# Designing a nanobody against a Thermus Roadblock/LAMTOR2 protein

The target was a Roadblock/LAMTOR2 domain-containing protein from Thermus, possibly just one domain of it. The site was a mostly helical surface interrupted by a short loop.

Target sequence: MVGAEAIEALGREILEALKRRTGAEGEGYVLWGLTPAELITSLTGLAKEVPALVPRLPLYAERIRQGGFTLLVLLVGQEGEVYLVGTEAPLELLPRGVA

Starting nanobody: EVQLVESGGGLVQAGGSLRLSCAASGSDVDVLAEGWYRQAPGKQRVVVASILGGDPEFYSNSVKGRFTISRDNAKNTVYLQMNSLKPEDTAVYYCWLFDRSSKLYWGQGTQVTVSS

Here is the predicted structure of the unmutated complex.
């Protein structure tokens, strides 16, 4: 499985586990980047389309940087609740040529 | 380098008003999103209000109807007008800003104290 597809597949597995654990219905999102900084850029891009994320951006960005996350899974419920799982994606899943 | 400079905090009696200002210093800041958090003694920081693309996007339930967030593009400054203040509003208020390059900036905080 090629880098981006493998990372997204892992993210979908995490999303399904998150849905089972929380019982929540909502829209799921899988975001990733080659670095935590690139993941934050993906998150701010999503916030333009999912305004419920805007108030949370500063705290999520800090968690991403502190945790070294390169993969972020979000479940945004219809009442504005947000469930979030971050992790460092395994290096073997990153696209070829990543430093 | 962008720095956020907060002002307008202080001591005020319940029922009073304050306006907080957060000026972004530095040339060519292109703002994506900005807002205010507050942190009461012994509590976690919580959301107060936010703006996306220059338009108010969110107010927490505890401040809705009493606080107004706004932006002056010419001065590159965001404001928080706080009316009908209550002792529960006592906190350090922090402004934050994301630029369009997704870089996050925080202010150092300004104390608001509301006495009964």
């Amino acid at each position: 499985m090629v880098g981006a597809e493998a990372i997204e597949a892992l993210g979908r597995e995490i999303l399904e586990a998150l849905k089972r654990r929380t019982g929540a219905e909502g829209e799921g999102y899988v975001l990733w980047g080659l670095t935590p900084a690139e993941l934050i850029t993906s998150l701010t891009g999503l916030a333009k389309e999912v305004p419920a994320l805007v108030p949370r951006l500063p705290l999520y960005a800090e968690r991403i940087r502190q945790g070294g996350f390169t993969l972020l899974v979000l479940l945004v419920g219809q009442e504005g609740e947000v469930y979030l799982v971050g992790t460092e994606a395994p290096l073997e899943l990153l696209p070829r040529g990543v430093a | 380098e962008v720095q956020l400079v907060e002002s307008g905090g202080g001591l005020v009696q319940a029922g009073g008003s304050l306006r907080l200002s957060c000026a972004a210093s530095g040339s060519d800041v292109d703002v994506l999103a900005e807002g205010w958090y507050r942190q009461a003694p012994g509590k976690q920081r919580v959301v107060v209000a936010s703006i996306l693309g220059g338009d108010p996007e969110f107010y927490s339930n505890s401040v809705k109807g009493r606080f107004t967030i706004s932006r002056d593009n010419a001065k590159n400054t965001v404001y928080l007008q706080m009316n009908s203040l209550k002792p529960e509003d006592t906190a350090v208020y922090y402004c934050w800003l994301f630029d369009r390059s997704s870089k996050l900036y925080w202010g150092q905080g300004t104390q608001v104290t509301v006495s009964s």

All structures and binding effects described here were computed, and none were measured. Numbering runs sequentially along each chain, not by an antibody scheme.

The starting nanobody used all three CDR loops and part of its framework. Its framework Tyr37 hydrogen-bonded to the backbone of target Pro55, while its Trp106 and Arg45 made a hydrogen bond and a salt bridge, respectively, to target Glu62. Each mutant was compared with its parent, the best design up to that point. Mutations always refer to the nanobody.

## 1. Leu52Phe and Leu104Thr

Leu52 in CDR2 packed against target Val54, and Leu104 in CDR3 against target Pro58. Changing them to phenylalanine and threonine gave a predicted loss. Phe52 reached target Ala47, Lys48, Val54 and Leu57, and Thr104 still met Pro58. Elsewhere contacts shifted, with gains at target Ala52 and Pro55, but binder Leu32 left Lys48 and Tyr37 left Pro58. Neither mutation could be singled out.

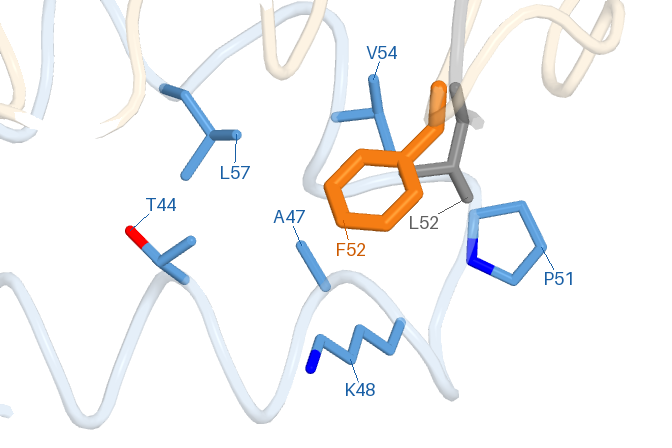
Leu52Phe near target Ala47, Lys48, Val54 and Leu57, with the old side chain gray, the new one orange and target residues blue. Dashes in these pictures mark polar contacts in a single prediction; some don't hold up in repeat predictions, and the text doesn't count them.

## 2. Leu104Val

Here only Leu104, resting on target Pro58, was replaced. Predicted affinity decreased, and no reliable binding pose emerged. Valine is shorter and branches nearer the backbone, so it may have covered the proline ring less well.

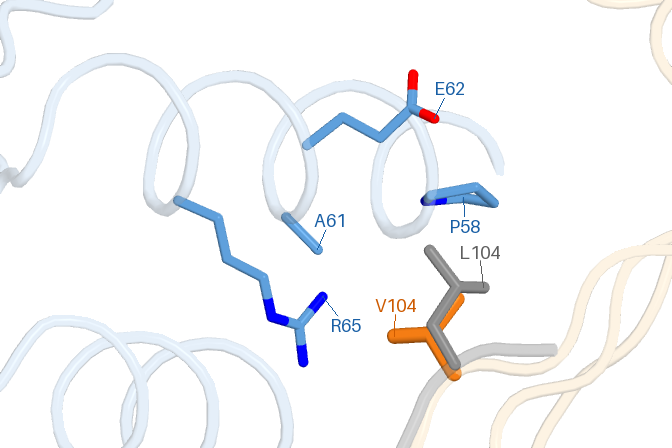
Leu104Val with target Pro58, Ala61, Glu62 and Arg65.

## 3. Glu57Met

Glu57 in CDR2 lay against target Pro51. Methionine here was predicted to weaken binding greatly, leaving the pose uncertain. A hydrophobic side chain might seem suited to a proline neighbor, and that contact alone did not explain the loss.

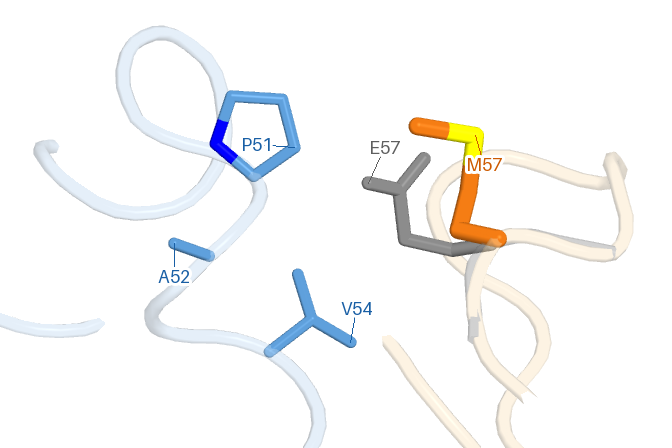
Glu57Met, overlaid on the parent's pose, near target Pro51, Ala52 and Val54.

## 4. Leu104His

Histidine replaced the leucine touching target Pro58. The predicted loss was large, and the nanobody could not be placed with confidence. Together with the valine result, this suggested that both leucine's shape and its nonpolar character mattered.

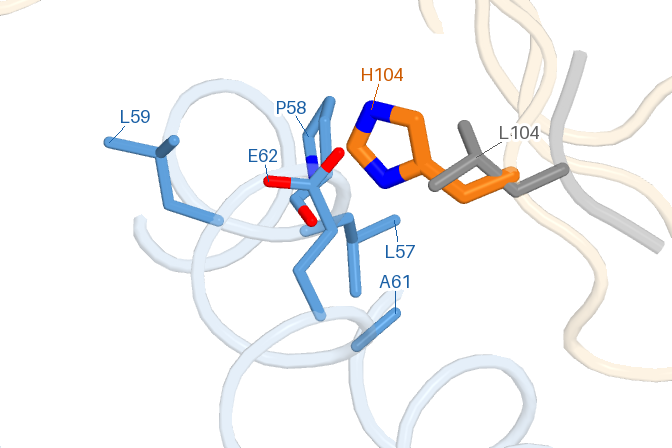
Leu104His, overlaid on the parent's pose, near target Pro58, Ala61 and Glu62.

## 5. Ala33Ile

Ala33 in CDR1 only grazed target Val54. Isoleucine was predicted to stabilize the complex, and this mutant became the parent. The larger side chain packed against target Leu57, probably filling hydrophobic space that alanine had left open. Meanwhile, binder Leu52 lost contact with Val54, and binder Arg100 no longer sat near the like-charged target Lys48.

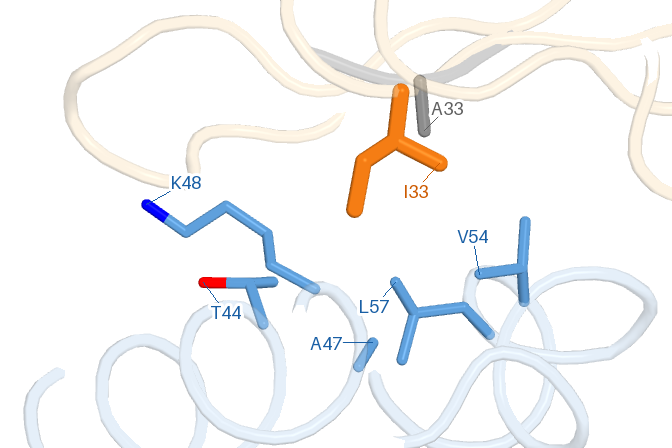
Ala33Ile among target Ala47, Lys48, Val54 and Leu57.

## 6. Ser101Asp

Ser101 in CDR3 made only marginal contact with target Thr41. With aspartate, predicted affinity increased, and the mutation was carried forward. Asp101 remained just as peripheral, and the salt bridge from binder Arg45 to target Glu62 disappeared, so the contacts did not account for the gain.

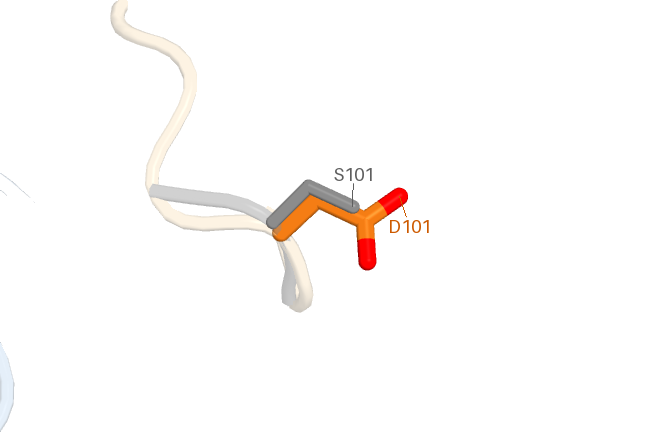
Ser101Asp, with no target residue close enough to be drawn.

## 7. Ser102Gly

Ser102 in CDR3 touched target Thr41 and Thr44 and hydrogen-bonded to the latter. Glycine was predicted to be strongly deleterious, with no dependable pose. It removed the hydroxyl and allowed more backbone flexibility, either of which could have loosened the loop's hold on the threonines.

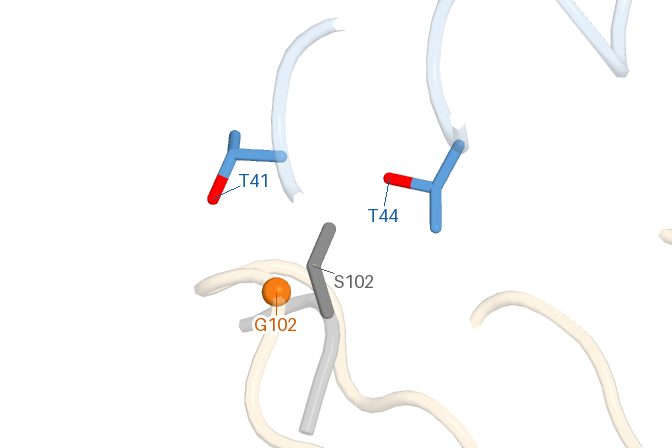
Ser102Gly beside target Thr41 and Thr44.

## 8. Ile33Leu

In the parent, Ile33 now contacted target Lys48 as well as Leu57. Its isomer leucine was predicted to destabilize the complex markedly, and the binding geometry was unresolved. Since the two are equally large, the earlier gain probably depended on where isoleucine branches, not on bulk alone.

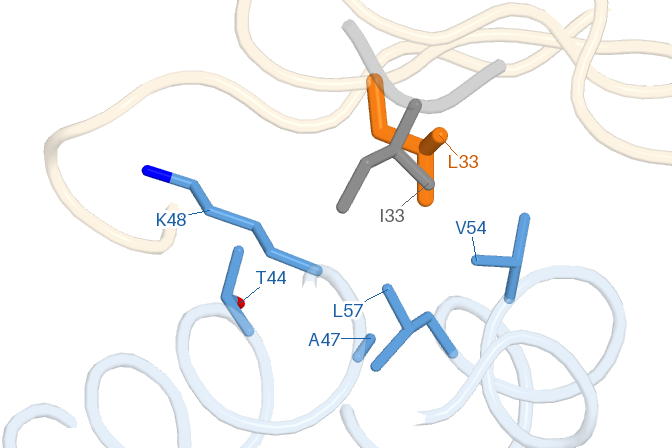
Ile33Leu among target Ala47, Lys48, Val54 and Leu57.

## 9. Phe98Leu and Ser102Gly

Phe98 in CDR3 lay against target Thr44, Leu57, Pro58 and Ala61, while Ser102 engaged Thr41 and Thr44. Replacing them with leucine and glycine brought a large predicted loss and no convincing pose. Ser102Gly had already caused a large predicted loss alone, so this pair revealed little about position 98.

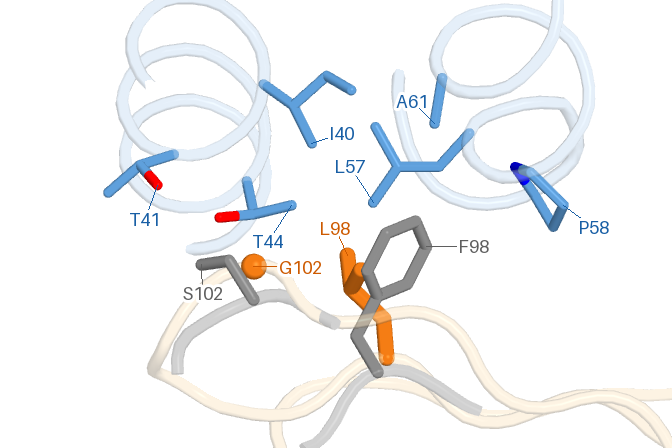
Phe98Leu and Ser102Gly, overlaid on the parent's pose, near target Thr41, Thr44, Leu57, Pro58 and Ala61.

## 10. Leu52Arg

Leu52, by now against target Lys48 and Pro51, became arginine. Predicted affinity decreased sharply, and the pose was unreliable. A long, positive side chain beside lysine may have caused both crowding and repulsion.

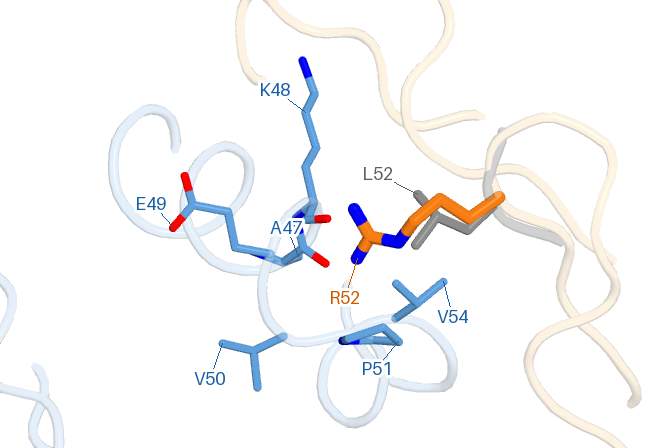
Leu52Arg, overlaid on the parent's pose, near target Lys48, Pro51 and Val54.

## 11. Trp96Phe

Trp96 in CDR3 packed against target Pro58. Phenylalanine was predicted to weaken binding severely, and no trustworthy pose was found. Aromatic faces pack well against proline, but the smaller ring perhaps offered too little surface.

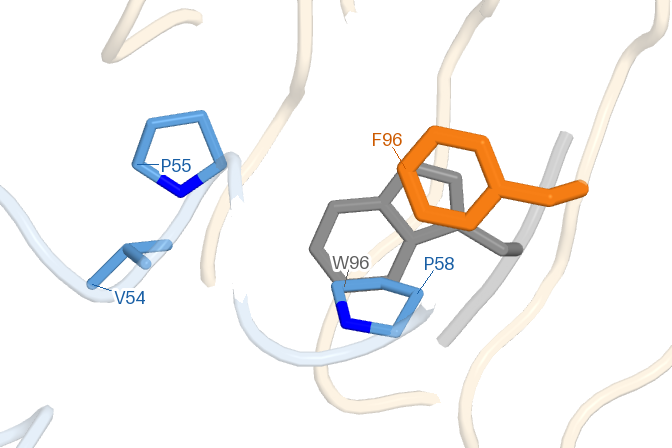
Trp96Phe near target Val54, Pro55 and Pro58.

## 12. Leu52Met and Phe98Trp

Methionine replaced Leu52 beside target Lys48 and Pro51, and tryptophan replaced Phe98 beside target Thr44, Leu57, Pro58 and Ala61. The pair was predicted to be highly deleterious, leaving the nanobody's placement in doubt. Tryptophan may have been too bulky, although its effect could not be separated from methionine's.

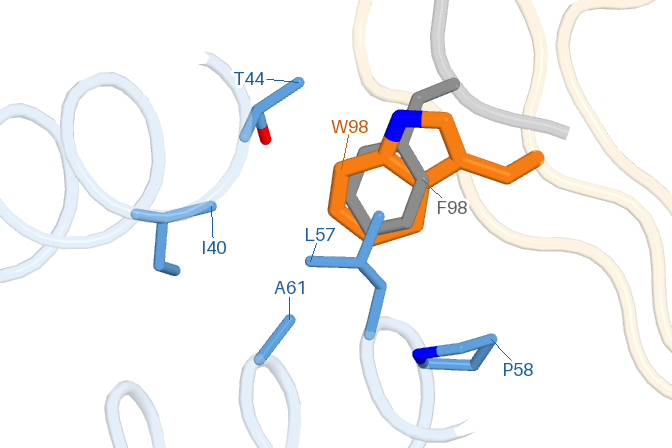
Phe98Trp with target Ile40, Thr44, Leu57, Pro58 and Ala61.

## 13. Glu57Thr and Leu104Asn

Glu57 touched target Pro51, and Leu104 now touched target Glu62 as well as Pro58. Threonine and asparagine in their places produced a large predicted loss, without a settled pose. Both positions had been sensitive to other substitutions, so either mutation could have contributed.

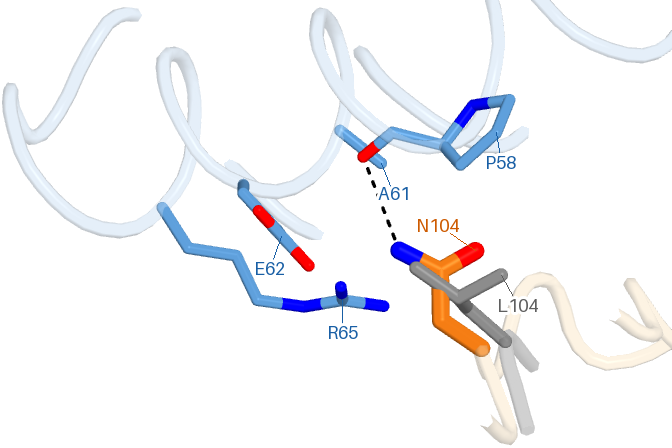
Leu104Asn with target Pro58, Ala61, Glu62 and Arg65.

## 14. Leu32Tyr and Arg100Ser

Leu32 in CDR1 merely brushed target Lys48, and Arg100 in CDR3 had no consistent target contact. Tyrosine and serine together gave a predicted gain and were kept in the new parent. Tyr32 packed against Lys48, binder Leu52 regained target Val54, and Ser100 made no lasting contact. An aromatic ring suits lysine's long hydrocarbon stem, but removing a positive charge may also have helped, and neither mutation was tested alone.

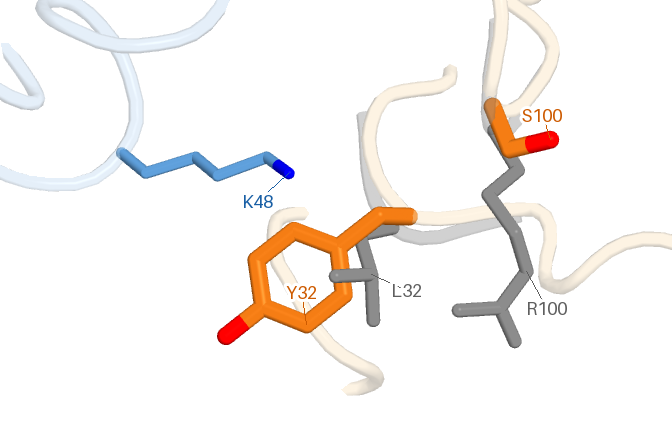
Leu32Tyr and Arg100Ser, shown with target Lys48.

## 15. Leu52Phe

Phenylalanine was tried again, this time alone, where Leu52 contacted target Lys48, Pro51 and Val54. It was predicted to destabilize the complex substantially. Phe52 retained only Lys48. Binder Tyr32 gained target Thr44, but Ile33 lost both Lys48 and Leu57. As in mutant 1, the ring appeared to disturb neighboring CDR1 packing.

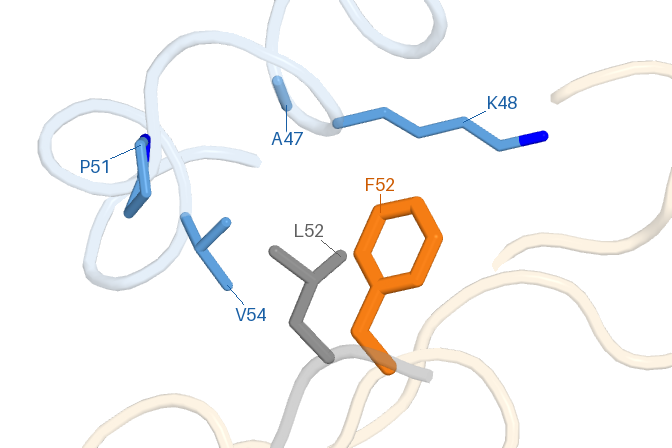
Leu52Phe near target Ala47, Lys48, Pro51 and Val54.

## 16. Phe98Leu

Leucine alone replaced Phe98, which still met target Thr44, Leu57, Pro58 and Ala61. Predicted affinity decreased steeply, and the pose was undetermined. Leucine probably could not span this patch as the flat aromatic ring had.

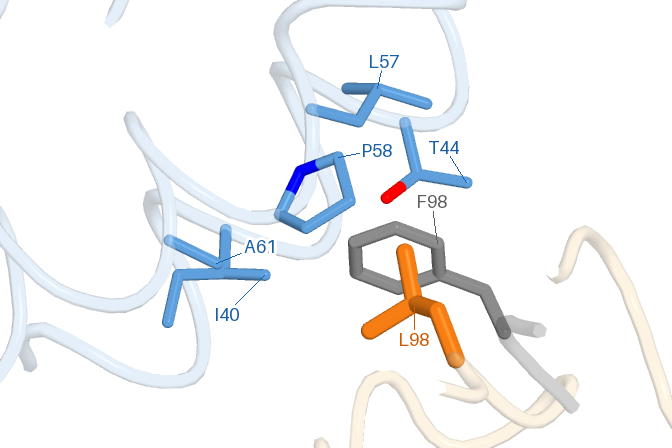
Phe98Leu with target Ile40, Thr44, Leu57, Pro58 and Ala61.

## What the target asked of a binder

The best design was mutant 14, carrying Leu32Tyr, Ala33Ile, Arg100Ser and Ser101Asp. It showed a large predicted gain over the start and a confidently modelled interface.

Final nanobody: EVQLVESGGGLVQAGGSLRLSCAASGSDVDVYIEGWYRQAPGKQRVVVASILGGDPEFYSNSVKGRFTISRDNAKNTVYLQMNSLKPEDTAVYYCWLFDSDSKLYWGQGTQVTVSS

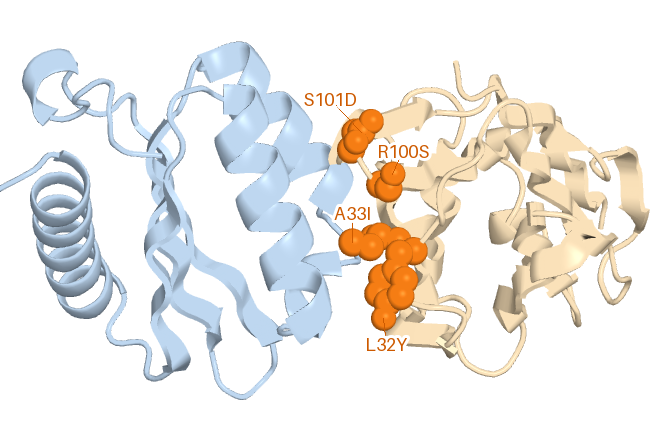
The final complex, with the target pale blue, the nanobody pale orange and side chains differing from the start as orange spheres.

The predictions favored close nonpolar packing around target Pro58, with tryptophan at binder position 96, phenylalanine at 98 and leucine at 104. Framework Tyr37 and Trp106 joined this cluster and hydrogen-bonded to the target's Pro55 backbone and Glu62, respectively, while binder Val47 and Phe58 covered Pro55. These four were never mutated, so their importance was untested.

Around target Lys48, the predictions favored aliphatic side chains of particular shapes: isoleucine at binder position 33, reaching target Leu57, and leucine at 52, reaching target Pro51 and Val54. Tyrosine at 32 was supported only together with serine at 100. Along the edges, they favored keeping binder Ser102 for its hydrogen bond to target Thr44 and, for less clear reasons, glutamate at 57 and aspartate at 101.

The changes to avoid, by these predictions, were smaller side chains at 96, 98 or 102, shorter or polar ones at 104, and phenylalanine or arginine at 52. Even conservative swaps at established contacts brought predicted losses, whereas the predicted gains came from positions that had made little or no contact with the target.